# Designing an antibody Fv against a Ferrovibrio protein

The target is a gamma-butyrobetaine hydroxylase-like domain-containing protein from Ferrovibrio sp., possibly just one domain of it.

Target sequence: MLLAMAAAAVQPDFSGADAPDEIILGDDGRRLELRFPDDAGLAVDADTLRAACRCAWCTKAKVEGAFPGGFSGLRITQIRPIGTYAVNLHFSDGHDRGVFPWSYLRQIAAPGG

Starting Fv: VH: QVQLVQSGAEVKKPGSSVKVSCKASGGISSSYLFSWVRQAPGQGLEWMGWILSGLDTVNYAQKFQGRVIITADESSNTAYMELNSLKSEDTAVYYCAKDNVESPGVIIIILFPYFSIWGQGTMVTVSS VL: DIVLTQTPLSLPVSLGDQASISCRSSQSLLHSNGSTYLHWYLQKPGQSPKLLIYKVSNRASGVPDRFSGSGSGTDFTLKISRVEAEDLGVYFCSQAYSWEEITFGAGTKLELK

Structure prediction before any mutation:
């Protein structure tokens, strides 16, 4: 078993290089914004984050073709720190296993991503 | 402009519990993070934990894990700290603290907090 | 836990002196995002702590420019170019490198000779 970090078919990036100073939870928990030390900001919807989850459960579901084709109307209900490099996000559908390294959050939130 | 007002001093016996309140007032704050810090007489500062009110997220310092319960009432903008199984070494001034973030209409989480606003402190004396 | 060691523990001064207070961290406080999460507080007699400096060198609102912070990695310094009576009290460094365990130095008491 991989450590209680992000789990995916490819080794996840556990670097804290892209850590924000602030996380902003808007739109009644439907939108996560990241603000970085250089005042740059990125934003991503909860549905997109849920779809991007790479926990062991979600990875297995994707490999087996059992992962949902999309998510709609989800909210982030808890944000829990994981060391200095990641957050655990809980979603309104009850999914609570997702660990998102800062570099992955920045990748998901990048424009055109 | 945001002010933190804490409940009054308490005198407790060993083995009992204490619950201290901290109400934020006097402004609109987008920060939902309340921290608790204590200071024993003549000693330094010791962080106890924080809560993100409204997100059901709490984090405790390892030293206090299992003895401290931090809660919040979002509707009254009040945080609470309860310390159980009190001992004489828990005699201290208990402070609540938060950052001074004012961005109406959003919830802001400062991941690496510094405390620009402090309550007046609540003296808790534990004696037999 | 990250241990912060302050020196000296007591610093007797005359008004008008330059004062220098050291804070040493048991590990680097430089985050991979380029920021260093080391803060300074002043607690005057009978008062709550008050933020002086955040992220090494940024003065909080209302803090006079005779206060300056510097340092990197594990070694940090707070300087007061000319001590005034209102500067007397106990100075604490604090780290917030991690969400999980915020810590403080033991304090440095700045007091009259």
């Amino acid at each position: 078993m991989l450590l209680a970090m992000a789990a995916a078919a490819v080794q996840p990036d556990f670097s804290g290089a892209d850590a924000p100073d602030e996380i902003i939870l808007g739109d009644d928990g439907r939108r996560l914004e990241l603000r970085f030390p250089d005042d740059a900001g990125l934003a991503v919807d909860a549905d997109t984050l849920r779809a991007a989850c790479r926990c062991a459960w979600c990875t297995k579901a994707k490999v087996e073709g059992a992962f949902p084709g999309g998510f709609s109307g989800l909210r982030i209900t808890q944000i829990r720190p994981i060391g200095t490099y990641a957050v655990n996000l809980h979603f309104s559908d009850g999914h609570d296993r997702g660990v998102f390294p800062w570099s992955y959050l920045r990748q998901i939130a990048a424009p055109g991503g | 402009q945001v002010q933190l007002v804490q409940s009054g001093a308490e005198v407790k016996k060993p083995g009992s519990s204490v619950k201290v309140s901290c109400k934020a007032s006097g402004g609109i704050s987008s920060s939902y993070l309340f921290s608790w810090v204590r200071q024993a007489p003549g000693q330094g500062l010791e962080w106890m934990g924080w809560i993100l009110s409204g997100l059901d997220t709490v984090n405790y310092a390892q030293k206090f894990q299992g003895r401290v319960i931090i809660t919040a009432d979002e509707s009254s903008n009040t945080a609470y700290m309860e310390l159980n199984s009190l001992k004489s070494e828990d005699t201290a001034v208990y402070y609540c603290a938060k950052d001074n973030v004012e961005s109406p209409g959003v919830i802001i989480i400062i991941l690496f907090p510094y405390f620009s606003i402090w309550g007046q402190g609540t003296m808790v004396t534990v004696s037999s | 836990d990250i241990v912060l060691t302050q020196t000296p523990l007591s610093l007797p001064v005359s008004l008008g002196d330059q004062a220098s207070i050291s804070c040493r961290s048991s590990q680097s406080l430089l985050h991979s995002n380029g920021s260093t999460y080391l803060h300074w507080y002043l607690q005057k007699p009978g008062q709550s702590p008050k933020l002086l400096i955040y992220k090494v060198s940024n003065r909080a609102s209302g803090v006079p420019d005779r206060f300056s912070g510097s340092g990197s990695g594990t070694d940090f310094t707070l300087k007061i170019s000319r001590v005034e009576a209102e500067d007397l009290g106990v100075y604490f460094c604090s780290q917030a490198y991690s969400w999980e365990e915020i810590t403080f130095g033991a304090g440095t008491k700045l007091e009259l000779k």

The site spans two strands, Asp21 to Gly26 and Thr77 to Ile82, with nearby loops and the helical residue Trp102. Antibody residues are labelled heavy-chain or light-chain and numbered sequentially along each chain; unlabelled residues belong to the target. All structures here are modelled, and every binding outcome is a prediction from the modelled interface, not a measurement.

## The central strand and its flanks

Trial 1 makes heavy-chain I108Y+I109V in CDR-H3. Heavy-chain Ile108 rests against Glu22 and Ile24, while heavy-chain Ile109 pairs its backbone with Ile23 and contacts Ile79. All told, the variant is predicted to bind much like the starting design, which remains the running best. The tyrosine adds a hydrogen bond to Glu22, and the valine trades Ile79 for side-chain contact with Ile23, with no evident net benefit.

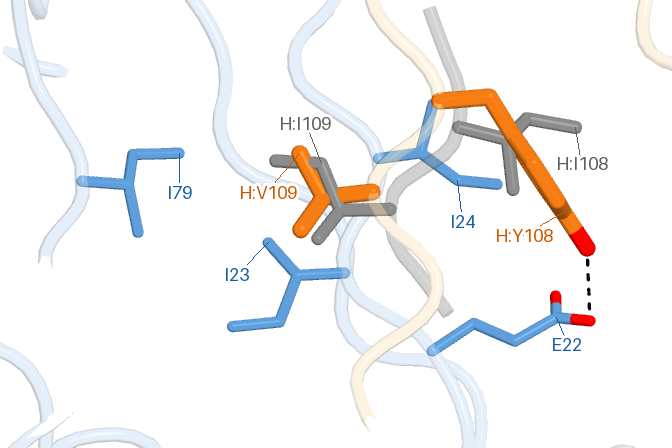
Heavy-chain I108Y+I109V beside Glu22, Ile23, Ile24 and Ile79, with old side chains gray, new ones orange and target residues blue. Throughout, dashed lines are the polar contacts of just the one model drawn; the text goes by what most predictions agree on, which may be fewer bonds.

Trial 2 tests light-chain S32G, replacing a CDR-L1 serine that hydrogen-bonds to the backbone of Gly16 and Ala17. As for predicted binding, it stays about level, and the substitution is set aside. Glycine only grazes Ala17, but light-chain Asn33 gains a backbone hydrogen bond there, which may compensate.

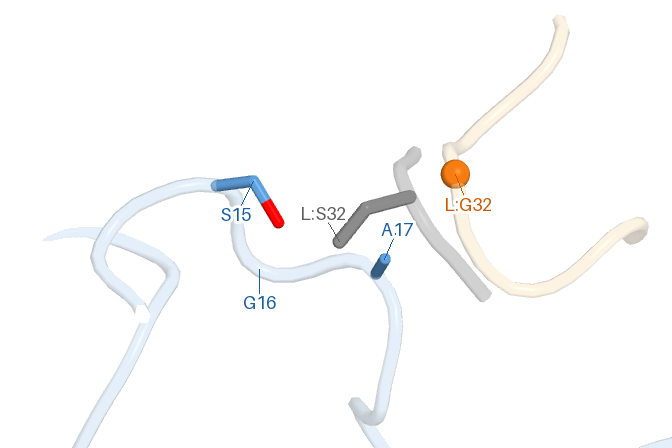
Light-chain S32G beside Ser15, Gly16 and Ala17.

Trial 3 combines heavy-chain L55F+T57I+F112L. The original leucine lies against Leu25, the threonine skims Gln78 to Arg80, and the phenylalanine skims Pro20 and Asp21. The variant is expected to bind less tightly than the running best and is dropped. The model cannot place it reliably, so no single substitution can be blamed.

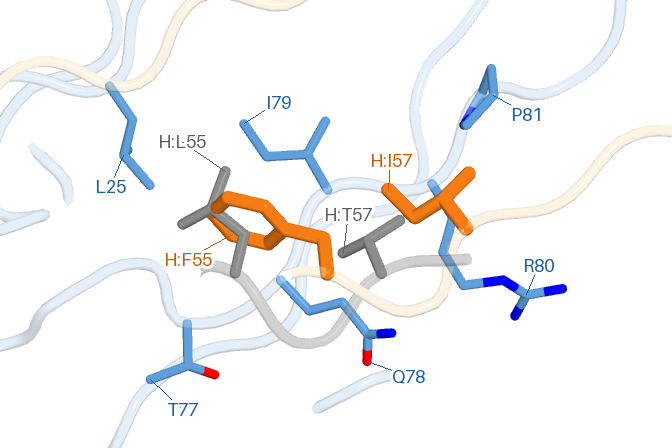
Heavy-chain L55F+T57I near Leu25, Gln78, Ile79 and Arg80.

Trial 4 joins heavy-chain D56E to light-chain S35K+E100Y. The aspartate lies loosely by Gln78, the serine by Asp21 and Pro37, and the glutamate hydrogen-bonds to the Gly83 backbone. The thing to know is that the predicted interaction hardly changes, so none is kept. The lysine forms a salt bridge with Asp38, and the tyrosine exchanges the hydrogen bond for packing against Pro81 and Gly83. Exposed salt bridges often add little, since water already satisfies both charges.

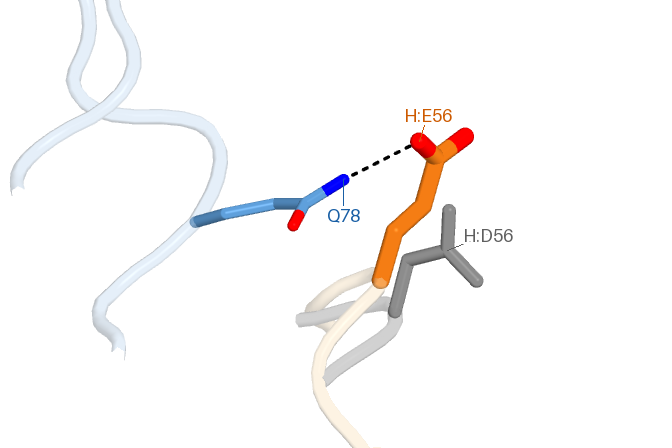
Heavy-chain D56E beside Gln78.

Trial 5 makes light-chain N33Q, where asparagine contacts Ala17, Ala19 and Pro37 and hydrogen-bonds to the Ala19 backbone. Our model suggests that recognition is essentially unaffected, and asparagine stays. Glutamine only brushes this loop, so those contacts appear dispensable.

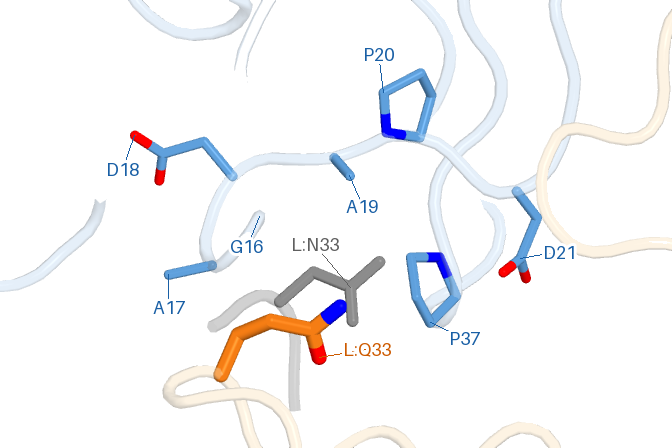
Light-chain N33Q near Ala17, Ala19 and Pro37.

## Where the heavy and light chains share the site

Trial 6 combines heavy-chain V106A with light-chain Y97L+S98D. The valine leans on Ile24, the tyrosine on Thr84, and the serine has no lasting contact. All told, predicted binding is about the same, and the running best stands. Alanine and leucine make only slight contact, and aspartate none that persists. New packing by heavy-chain Leu55 on Ile79, and by light-chain Trp99 on Gly83 and Thr84, may offset the losses.

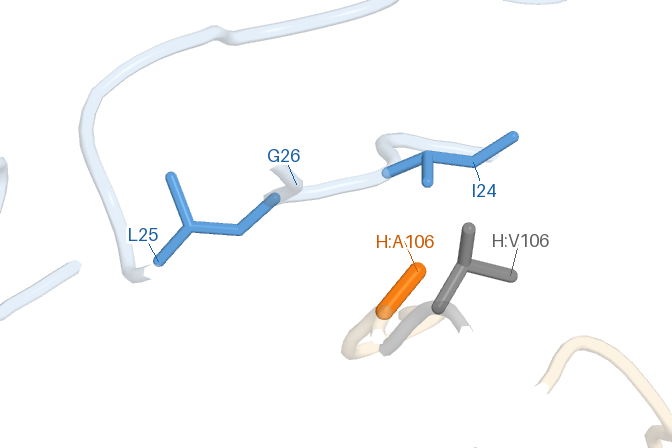
Heavy-chain V106A beside Ile24, Leu25 and Gly26.

Trial 7 makes heavy-chain I107D with light-chain S32F+W99Y. The isoleucine pairs its backbone with Leu25, the serine bonds to Gly16 and Ala17, and the tryptophan covers Pro81. On this binder, the set is predicted to loosen binding and is discarded. No dependable bound structure emerges. Aspartate is a poor strand former and phenylalanine could crowd the loop, but neither is tested alone.

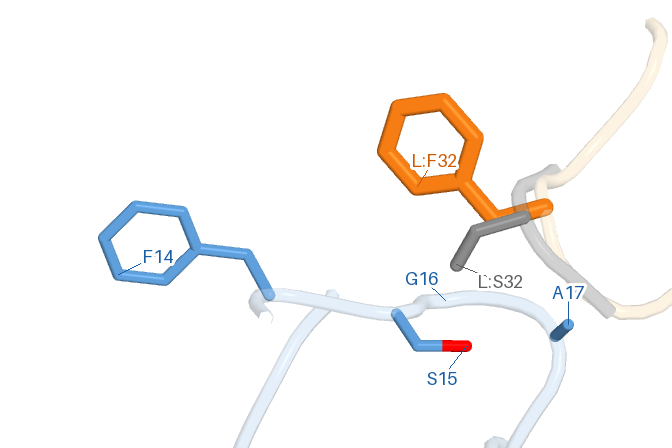
Light-chain S32F near Phe14, Ser15, Gly16 and Ala17.

Trial 8 tests heavy-chain L52F+L111Q+F112W. Heavy-chain Leu111 nestles among Pro20, Asp21, Ile23 and Trp102 and pairs its backbone with Asp21; the other two lightly touch Ile79 and the Pro20 region, respectively. The model expects weaker binding, and the running best is retained. The binding geometry is uncertain, though a polar glutamine in that largely hydrophobic pocket is a plausible cause.

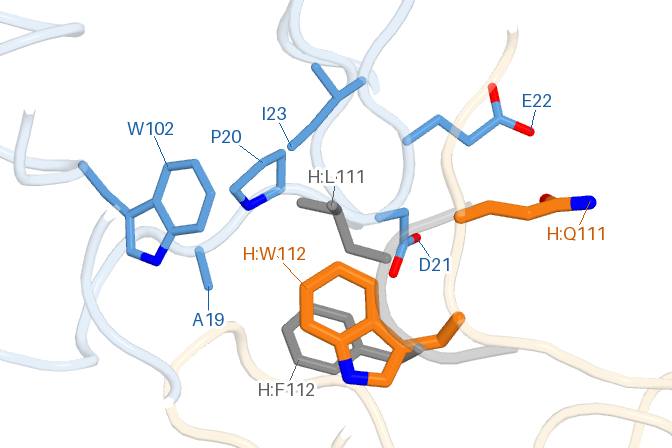
Heavy-chain L111Q+F112W near Pro20, Asp21, Ile23 and Trp102.

Trial 9 pairs heavy-chain D56N with light-chain S32G, replacing the aspartate near Gln78 and the serine bonded to Gly16 and Ala17. The thing to know is that the pair strengthens the predicted interaction and becomes the running best. Both new residues touch the target only lightly, while heavy-chain Val106 gains contact with Gly26. Since light-chain S32G alone was neutral, removing the aspartate's charge may help, by itself or together with the glycine. The contacts do not show how.

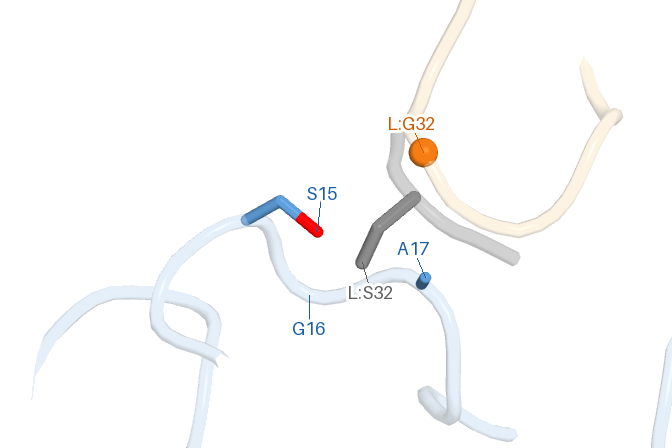
Light-chain S32G next to Ser15, Gly16 and Ala17.

## CDR-H3 along the target strand

Trial 10 makes heavy-chain I109L+I110T+F112H. The first isoleucine pairs its backbone with Ile23, the second lies against Glu22, and the phenylalanine skims Ala19 to Asp21. Our model suggests that recognition is greatly enhanced, and all three are carried forward. Leucine keeps the pairing and adds packing against Ile23, while threonine and histidine remain peripheral. Less hydrophobic residues may suit the acidic Asp21 and Glu22, although the credit cannot be divided.

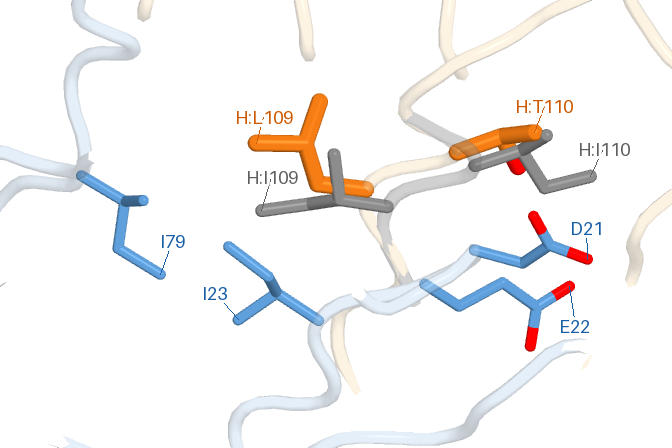
Heavy-chain I109L+I110T near Asp21, Glu22, Ile23 and Ile79.

Trial 11 tests heavy-chain I107T+L111F. The isoleucine both contacts and pairs with Leu25, and the leucine fills the pocket by Ile23 and Trp102. All told, the variant is predicted to bind far more weakly and is dropped. Threonine keeps its backbone bond but loses the packing. Phenylalanine reaches Ile23 and Val87, giving up Pro20, Trp102 and the backbone bond to Asp21. The ring probably fits poorly, though both substitutions may contribute.

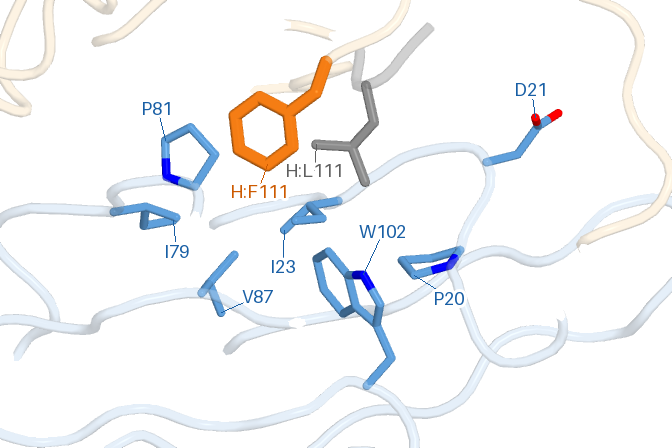
Heavy-chain L111F among Pro20, Asp21, Ile23, Val87 and Trp102.

Trial 12 makes heavy-chain V106T, where valine rests on Ile24. Here, predicted binding is looser, so valine stays. Threonine is similar in shape but only grazes Ile24 to Gly26. Because alanine was tolerated in trial 6, albeit with other substitutions, an added hydroxyl beside a hydrophobic residue seems a likelier cause than lost packing alone.

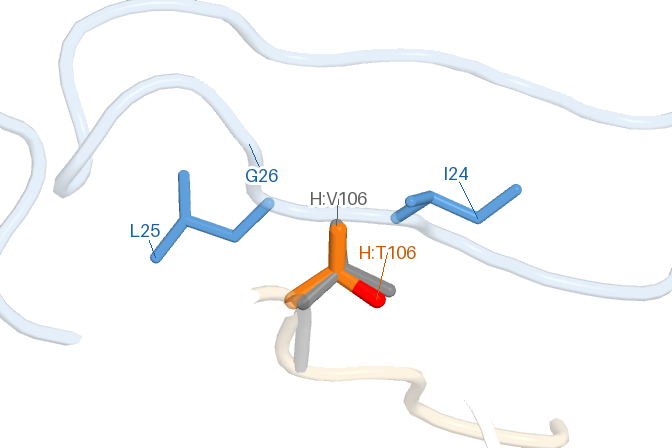
Heavy-chain V106T beside Ile24, Leu25 and Gly26.

Trial 13 combines heavy-chain L109I+T110P+H112F. The leucine contacts and pairs with Ile23, and the other two skim the stretch from Pro20 to Glu22. The model expects binding about as good as that of the running best, which is kept. Isoleucine holds Ile23 and reaches Ile79, while proline and phenylalanine stay peripheral. Two original residues return without evident cost, hinting that replacing heavy-chain Ile110 mattered in trial 10.

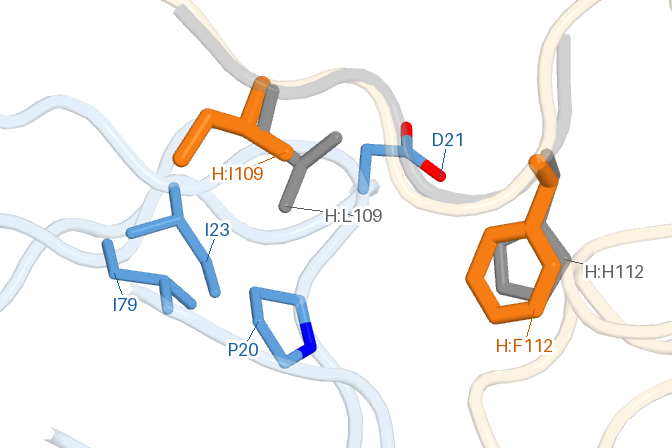
Heavy-chain L109I+H112F near Pro20, Asp21, Ile23 and Ile79.

Trial 14 makes heavy-chain I108T, replacing the isoleucine against Glu22 and Ile24. The thing to know is that it strengthens the predicted interaction, giving a new running best. Threonine keeps both contacts, and light-chain Trp99 gains Ile82. A small, polar, strand-favoring residue may suit this partly charged surface, whereas the bulky tyrosine of trial 1 brought no gain alongside its partner substitution.

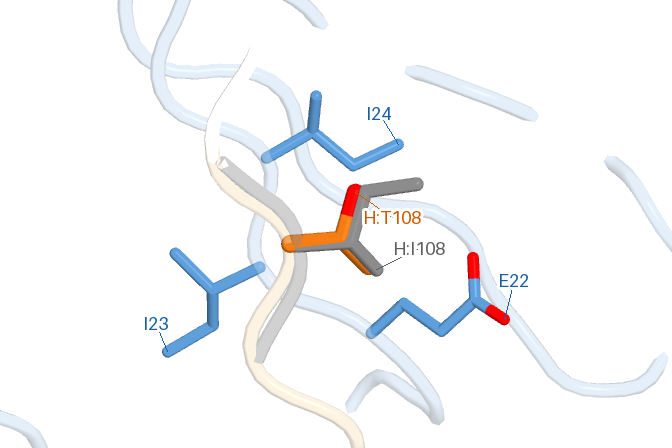
Heavy-chain I108T beside Glu22, Ile23 and Ile24.

## Around CDR-H2 and the second strand

Trial 15 tests heavy-chain L55G+H112Y. The leucine now contacts Leu25, Gln78 and Ile79 and hydrogen-bonds through its backbone to Gln78; the histidine skims Pro20 and Asp21. Our model suggests that recognition is severely hindered, and both are discarded. Glycine makes no lasting contact, tyrosine stays peripheral, and heavy-chain Thr57 loses its bond to Gln78 and its packing against Arg80. Losing the leucine probably unseats CDR-H2, though that substitution is not isolated.

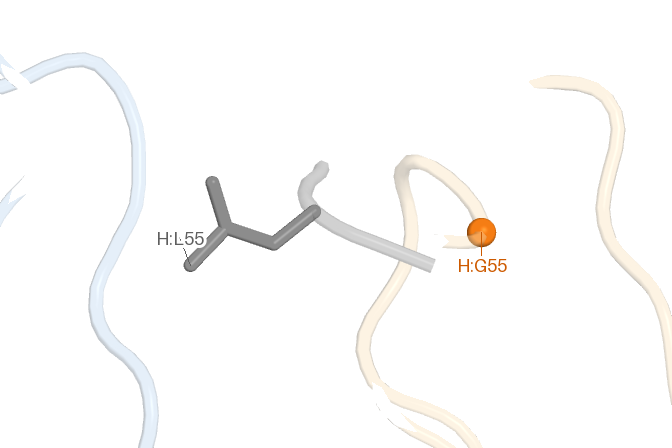
Heavy-chain L55G, with the old binder laid onto the new pose and no target residue close enough to draw.

Trial 16 joins heavy-chain L109I to light-chain Y97E. The leucine holds Ile23 and Pro81, and the tyrosine only brushes Thr84. All told, predicted binding is far weaker, and neither is kept. Isoleucine trades Pro81 for Ile79, glutamate remains marginal, and heavy-chain Leu55 and Thr57 lose their bonds to Gln78. Isoleucine was tolerated in trial 13, so suspicion falls on the new charge, although the background differs.

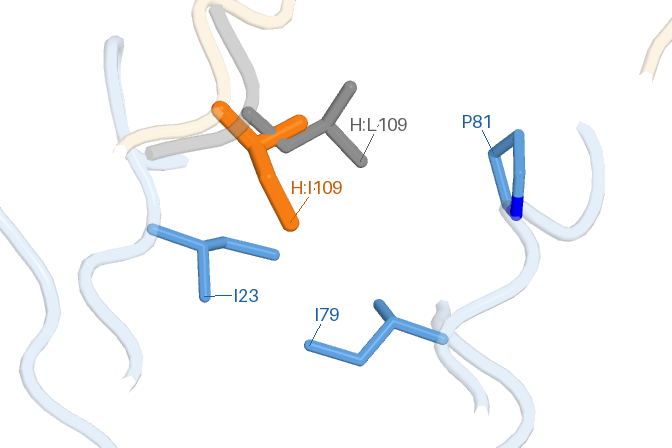
Heavy-chain L109I near Ile23, Ile79 and Pro81.

Trial 17 makes heavy-chain V58R, at a valine in slight contact with Arg80. On this binder, it is predicted to loosen binding, so valine stays. The new arginine also only grazes Arg80. Repulsion between like charges is possible, but the contacts do not explain the loss.

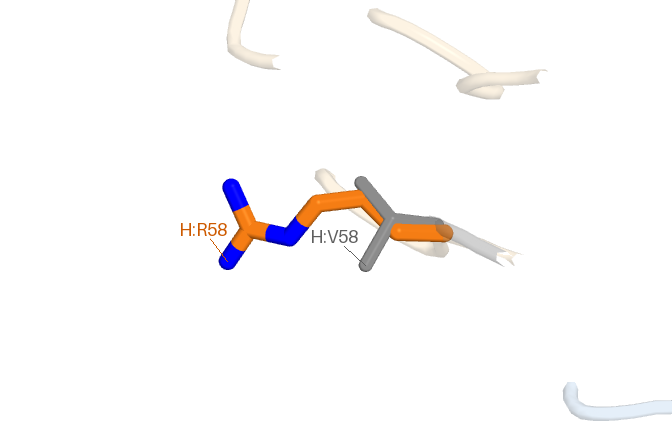
Heavy-chain V58R, with no target residue close enough to draw.

## The assembled interface

The overall best is the trial 14 design, carrying heavy-chain D56N+I108T+I109L+I110T+F112H and light-chain S32G. Its interface is modelled with confidence, and it is predicted to bind far better than the start.

Final Fv: VH: QVQLVQSGAEVKKPGSSVKVSCKASGGISSSYLFSWVRQAPGQGLEWMGWILSGLNTVNYAQKFQGRVIITADESSNTAYMELNSLKSEDTAVYYCAKDNVESPGVITLTLHPYFSIWGQGTMVTVSS VL: DIVLTQTPLSLPVSLGDQASISCRSSQSLLHGNGSTYLHWYLQKPGQSPKLLIYKVSNRASGVPDRFSGSGSGTDFTLKISRVEAEDLGVYFCSQAYSWEEITFGAGTKLELK

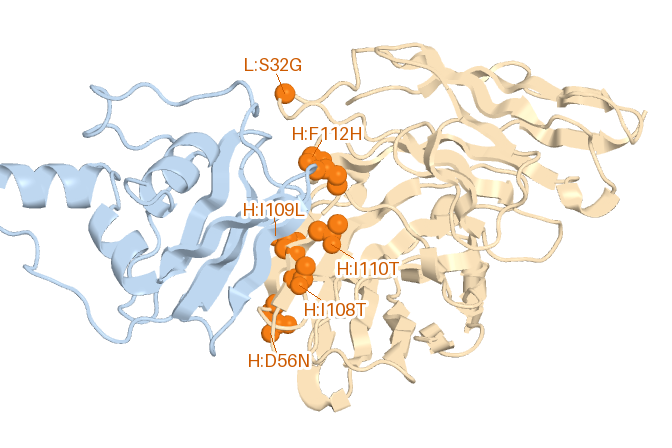
The final complex, with the target pale blue, the binder pale orange and side chains that differ from the start as orange spheres.

## What this target wants

The predictions favor a CDR-H3 that pairs through the backbone of heavy-chain residues 107, 109 and 111 with Leu25, Ile23 and Asp21. They favor aliphatic side chains at those positions, especially leucine at 111, with valine at heavy-chain 106 and threonine at heavy-chain 108 and 110, near Glu22. Heavy-chain Leu55 and Thr57 hold the second strand, with a neutral asparagine between them.

In the final model, light-chain Tyr37 and Lys55 supply a hydrogen bond and a salt bridge to Asp21, though neither was varied, and light-chain Trp99 covers Pro81 and Ile82. Extra peripheral contacts bring little predicted gain.

The single substitutions argue against threonine at heavy-chain 106 and arginine at heavy-chain 58. Less certainly, the combined ones argue against glutamine or phenylalanine at heavy-chain 111, glycine or phenylalanine at heavy-chain 55, polar residues at heavy-chain 107, and glutamate at light-chain 97.